Student: This lysozyme-like target presents a strand lined with aromatic side chains, with arginines and lysines nearby. How can a binder satisfy backbone hydrogen bonds, greasy rings and positive charges together?

The target sequence is MMCGSIATVFHNFITFLGIYFNTSQHYKACHKSFSRYQGIYSFKGISNTCLDCICDVESNCNKEIGCADDGGSDSCGPFQIKKVYWIDCYRPGNSYEECTKDYDCAKGCVQTYMNRYGGRKCGTTCEDYARMHNGGPRGCKKSATNAYWDKIKLAGCSRNS

The starting minibinder is MSDDYDAIVPVYLEEYGVTLEIRFRRISDGIWSVDVETEDDVDLNDIPDAIDDAIYQVLAKLQ

Predicted structure:
Amino acid sequence: MMCGSIATVFHNFITFLGIYFNTSQHYKACHKSFSRYQGIYSFKGISNTCLDCICDVESNCNKEIGCADDGGSDSCGPFQIKKVYWIDCYRPGNSYEECTKDYDCAKGCVQTYMNRYGGRKCGTTCEDYARMHNGGPRGCKKSATNAYWDKIKLAGCSRNS
Amino acid sequence: MSDDYDAIVPVYLEEYGVTLEIRFRRISDGIWSVDVETEDDVDLNDIPDAIDDAIYQVLAKLQ
Repeated sequence: MMCGSIATVFHNFITFLGIYFNTSQHYKACHKSFSRYQGIYSFKGISNTCLDCICDVESNCNKEIGCADDGGSDSCGPFQIKKVYWIDCYRPGNSYEECTKDYDCAKGCVQTYMNRYGGRKCGTTCEDYARMHNGGPRGCKKSATNAYWDKIKLAGCSRNS
Repeated sequence: MSDDYDAIVPVYLEEYGVTLEIRFRRISDGIWSVDVETEDDVDLNDIPDAIDDAIYQVLAKLQ
């Protein structure tokens, strides 16, 4: 997009070198002004250390665990993933139960879930990810997930794990 | 030499009605150099939280 709408034509050739003087406050110049912002950003996604703590808290990382009823819906596999969570990580594998019972597929689902929702309503620390695993995309903001985070810390993780 | 980007992503900020062009270059594992530009009539230095939020949301998808 070039300039915004201009009600008054100001034949002020804004020069190619940007030395053009803008003498009217009733219109926008025909040249687009650029605004720039830059920085250095740190983001690695959920770490293997953090994933190990979640696995430990959910099932003692039991790769043979199946499905169990959890408040009216199943939680399956070493990460105890619910079906809606599996849908939100884009339905990897051949089915919900097959993927979530397979350690590698389940781990990938957790990684995808945290990449999908991380940095939005929650940040990108292990605390954020653990509380999101327990409480959904806004889990870091729910007091109900504080106890879950305490278990993750006891399993050996810290906020920046 | 440093003008090669790993990703260039347009992002629309509905709250401000502006489109950002966000350019990413991986410096090292987990560390990114990020350039943000807009042709819209807004000073990006006035909205640093919105810029950071947009950057982190894109980074989550690039991982």

Tutor: The binder pairs its third strand with the target's, backbone to backbone, and lays its helix over target Y37, Y41 and F43. All structures and binding effects here are computed, not measured. Each design is compared with the template, meaning the best design so far.

Student: Does S33->A + Q57->A improve or worsen binding?

Tutor: Neither; the prediction is neutral. Binder strand position 33 still only grazes target G39 and I40. On the helix, position 57 trades target R120 for Y90, and binder A60 loses its packing. The template stays.

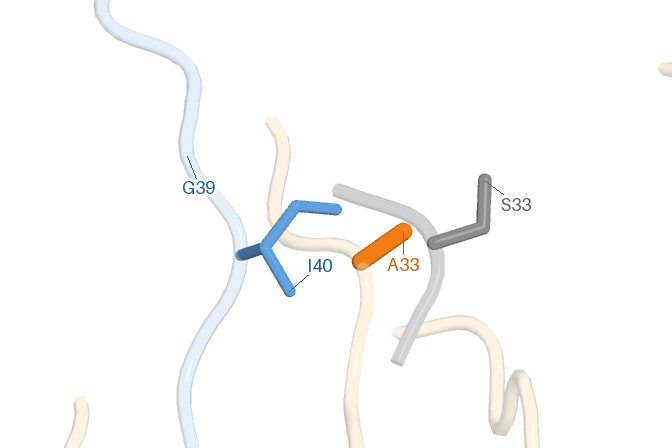
S33->A beside target G39 and I40, with the old side chain gray, the new one orange and target residues blue. The close-ups each come from a single predicted structure, whose polar contacts are dashed; the text follows the consensus of the predictions, so the two can differ.

Student: What's the verdict on V34->N + E39->S + L44->Q?

Tutor: Unfavorable: weaker predicted binding, with no reliable pose. In the template, V34 rests on target Y41, E39 on target K32 and F34, and L44 on target S35, R36 and Y37. Making two hydrophobic contacts polar may be the cost.

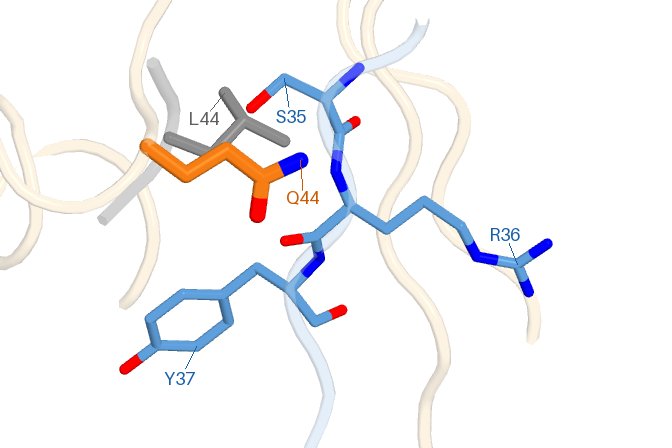
L44->Q overlaid on the template's pose, with target S35, R36 and Y37.

Student: Would I31->M be preferred over the template?

Tutor: No; neither is predicted to bind better. Either hydrophobic side chain at this strand position lies against target S42.

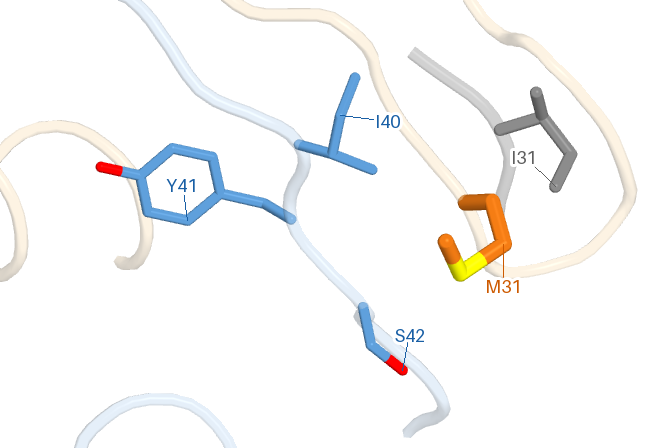
I31->M beside target I40, Y41 and S42.

Student: Quick check on E39->P + N45->D: gain, loss, or wash?

Tutor: A predicted wash. Loop position 39 leaves target K32 and only brushes F34, so its original packing seems dispensable. Helix position 45 remains peripheral.

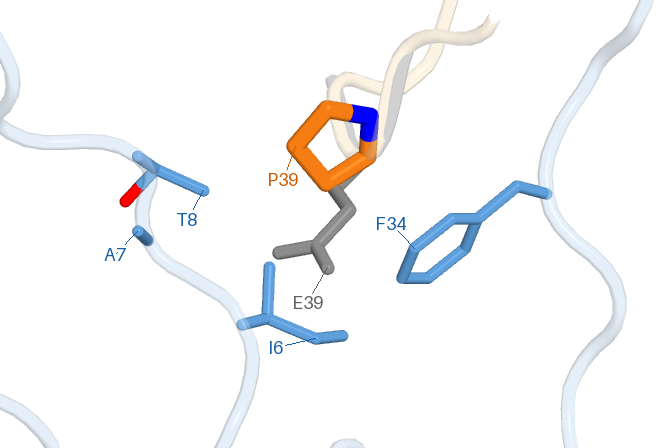
E39->P with target I6, A7, T8 and F34, the template overlaid on the new pose.

Student: Does I51->L + Y56->A + L59->M help or hurt?

Tutor: It is predicted to hurt, and no dependable pose emerges. These helix residues cover target Y37, Y41, F43 and G119 in the template. Losing the large Y56 ring is a plausible cause, though it isn't isolated.

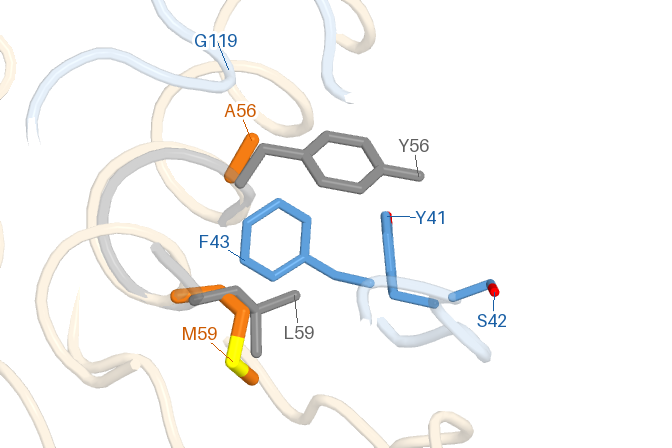
Y56->A + L59->M overlaid on the template's pose, with target Y41, S42, F43 and G119.

Student: What's the verdict on E37->Q + V42->E + A60->L?

Tutor: Unfavorable: weaker computed binding and an uncertain pose. Glutamine lacks the charge behind binder E37's salt bridge to target R36, and leucine may crowd the spot where A60 meets target F43 and N115. The original loop V42 hardly reaches target S35.

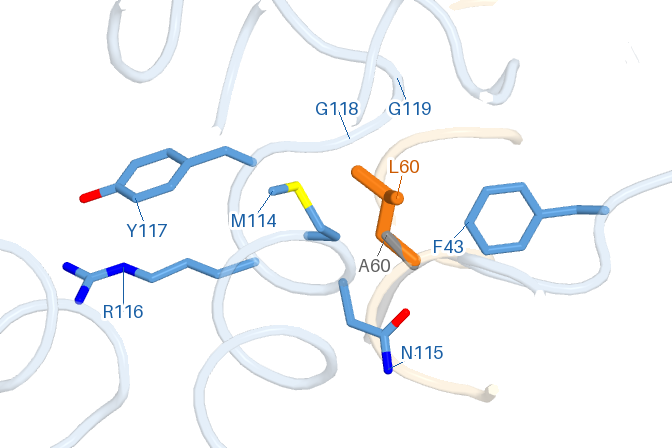
A60->L overlaid on the template's pose, near target F43 and N115.

Student: Would I8->E beat the template?

Tutor: No; they are predicted to bind alike. This first-strand position makes no lasting target contact. Elsewhere, salt bridges to target R116 and R120 appear while binder A60 loses its packing.

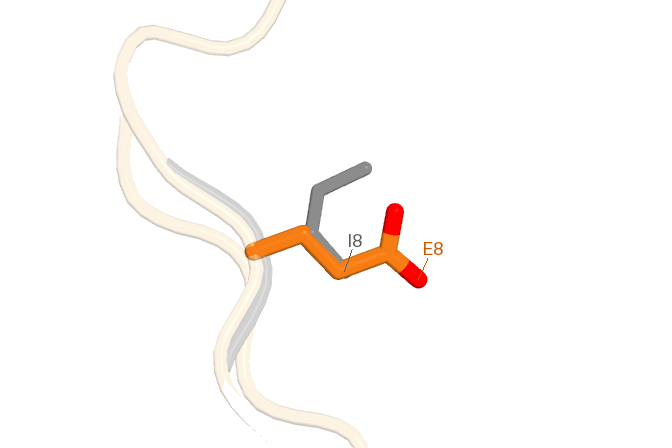
I8->E, the template overlaid on the new pose, with no target residue close enough to draw.

Student: G30->D: gain, loss, or wash?

Tutor: A large predicted gain, and this becomes the template. The loop residue keeps its backbone hydrogen bond with target F43, adds one from its backbone to target S42, and packs against target K44. Aspartate may steady the flexible loop and complement the lysine's charge, apparently outweighing some lost packing by binder I31 and Y56.

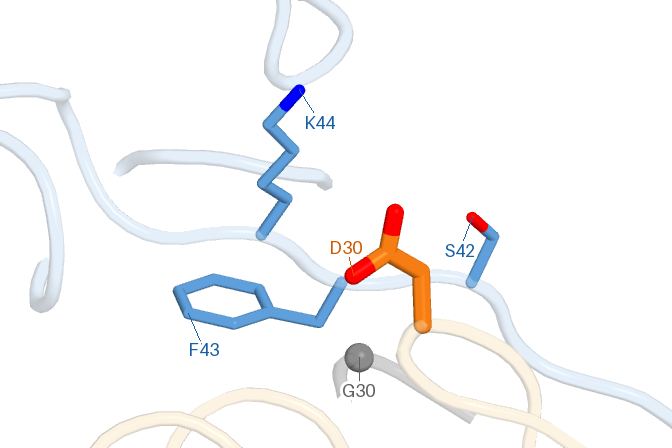
G30->D beside target S42, F43 and K44.

Student: Does S33->D + L44->F improve or worsen binding?

Tutor: Neither, by prediction. D33 hydrogen-bonds to target Q38 and packs against I40, but position 44 loses its backbone bond to target S35. Binder D35's bond to target Q38 and E37's salt bridge also go, so the changes may cancel.

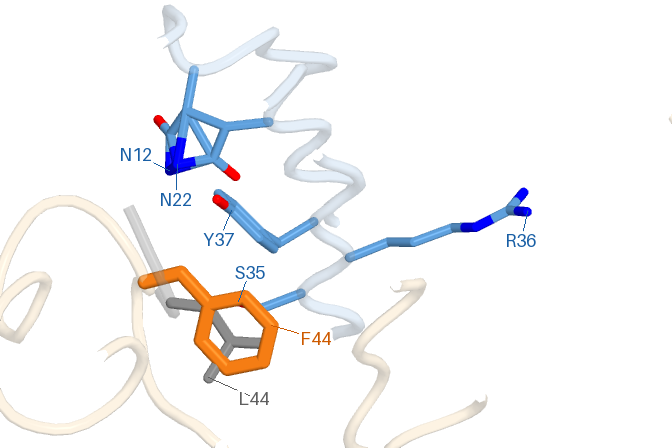
L44->F with target S35, R36 and Y37, the template overlaid on the new pose.

Student: And the verdict on L44->F alone?

Tutor: Indifferent: no real predicted change. At the start of the helix, phenylalanine covers target S35, R36 and Y37 as leucine does, without the backbone bond. The template keeps leucine.

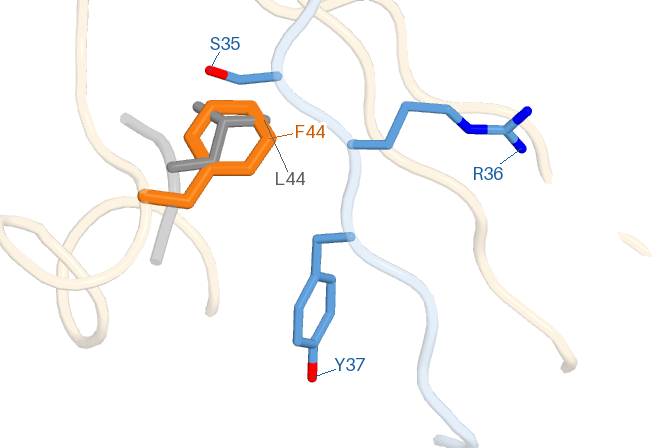
L44->F beside target S35, R36 and Y37.

Student: Would D53->P + L59->I be preferred?

Tutor: No, the template is predicted to bind better. Position 53 swaps a salt bridge with target R120 for packing on Y90, and binder Y56 lets go of target G119 and R120. Position 59 still touches target F43, so I suspect the proline, which removes a charge and can distort a helix.

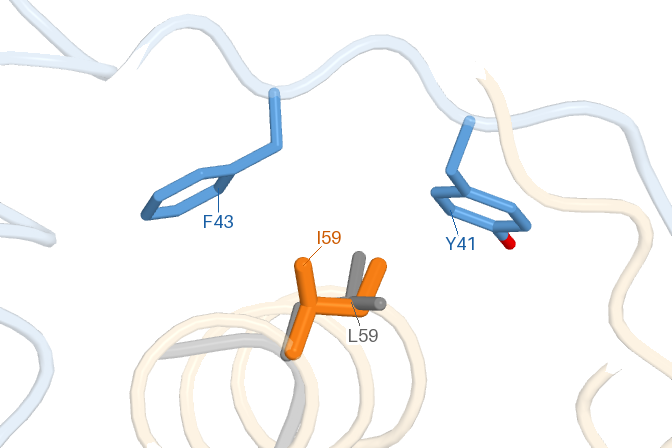
L59->I with target Y41 and F43, the template overlaid on the new pose.

Student: I8->E + S33->D + P48->K: gain, loss, or wash?

Tutor: A predicted gain, and all three enter the template. D33 again engages target Q38 and I40, while helix K48 packs and hydrogen-bonds with target Y37, which proline only skims. E8 stays out of contact, and binder L44's backbone bond and I51's packing are lost. K48 is the only newly tried mutation, but the benefit may need the combination.

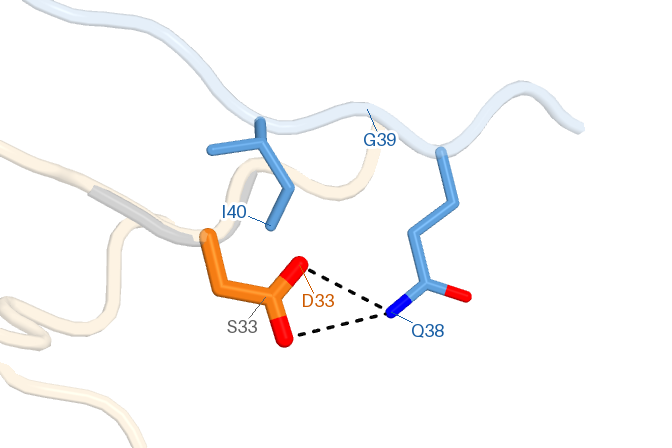
S33->D beside target Q38, G39 and I40.

Student: Does D35->M + E39->Y + Q63->M improve or worsen binding?

Tutor: It greatly worsens predicted binding. Strand position 35 exchanges its salt bridge with target R36 for packing on R36 and Q38. Y39 reaches target K32 as well as F34, and position 63 stays on target F43. The lost charge pair may matter, but the blame can't be divided.

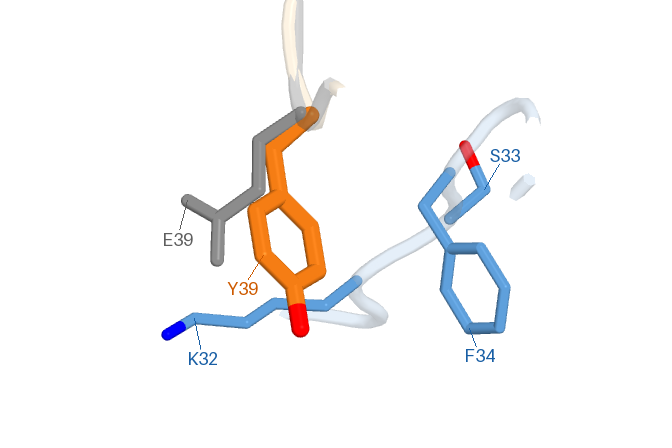
E39->Y with target K32, S33 and F34, the template overlaid on the new pose.

Student: What's the verdict on I51->V + Q57->S?

Tutor: Favorable: stronger predicted binding, so both carry forward. The short serine hydrogen-bonds to target R120, which glutamine scarcely touches, and binder L44 regains its bond to target S35. Position 51 has no stable target contact either way, though it could act indirectly.

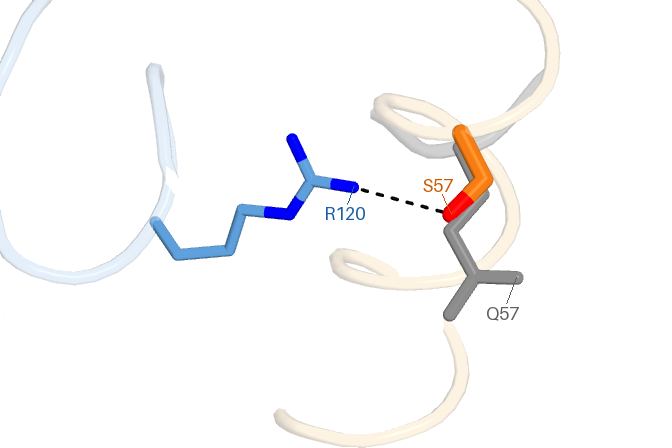
Q57->S beside target R120.

Student: Would V36->L + D40->Y + V51->A be preferred?

Tutor: No, the template is expected to bind far better, and the variant has no trustworthy pose. Binder V36 pairs with target Y37 and packs against it, so a longer side chain might disturb the strand pairing. D40 only grazes target S33 and V51 is out of contact, but changing them could affect the fold.

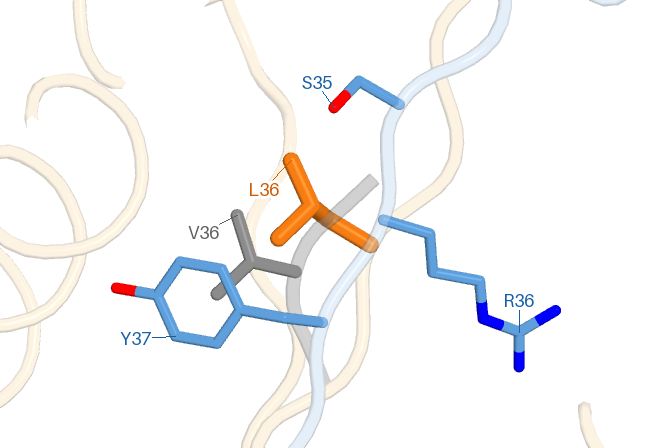
V36->L overlaid on the template's pose, with target S35, R36 and Y37.

Student: E39->Y + A60->V: gain, loss, or wash?

Tutor: A large predicted loss, which the contacts don't explain. Y39 adds target K32 to F34, and V60 still meets target F43 and N115. Both designs containing Y39 fare much worse, but neither isolates it.

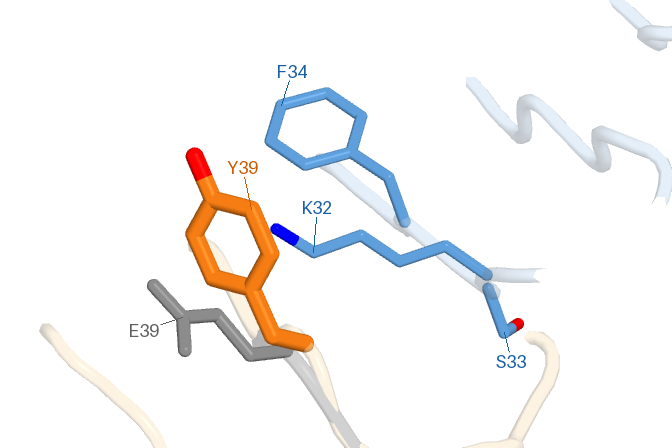
E39->Y near target K32, S33 and F34, the template overlaid on the new pose.

Student: Which design is best overall?

Tutor: The one carrying I8->E + G30->D + S33->D + P48->K + I51->V + Q57->S. Its interface is confidently modelled, and it is predicted to bind far better than the start.

Its sequence is MSDDYDAEVPVYLEEYGVTLEIRFRRISDDIWDVDVETEDDVDLNDIKDAVDDAIYSVLAKLQ

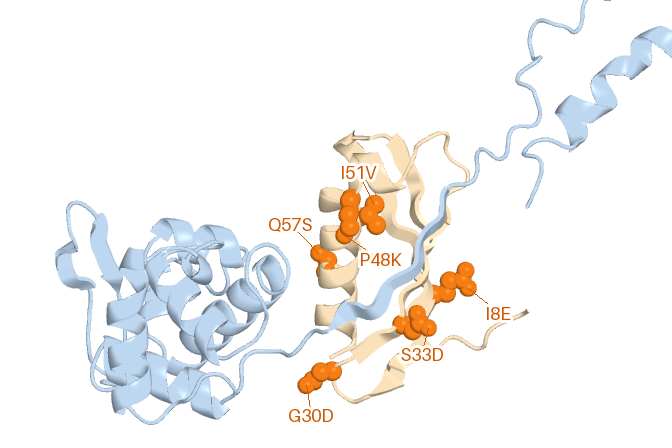
The final complex, with the target pale blue, the binder pale orange and mutated side chains as orange spheres.

Student: So what does this target want from a binder?

Tutor: The predictions favor a strand whose W32, V34, V36 and T38 pair with the backbone of target Y41, G39, Y37 and S35. Hydrophobic side chains at binder 34, 36, 44, 55, 56, 59 and 60 cover the target's rings, with leucine or phenylalanine acceptable at 44.

Around that core, they favor polar partners. Binder D30 beside target K44 has the clearest support. Binder D35 and D53 pair with target R36 and R120, while D33 and S57, which improve designs only alongside other mutations, hydrogen-bond to target Q38 and R120.

The cautions all come from combined mutations. The predictions lean against polar residues at binder 34 and 44, proline at 53, losing the ring at 56 or the charge at 35, and extra bulk at 36, 39 or 60.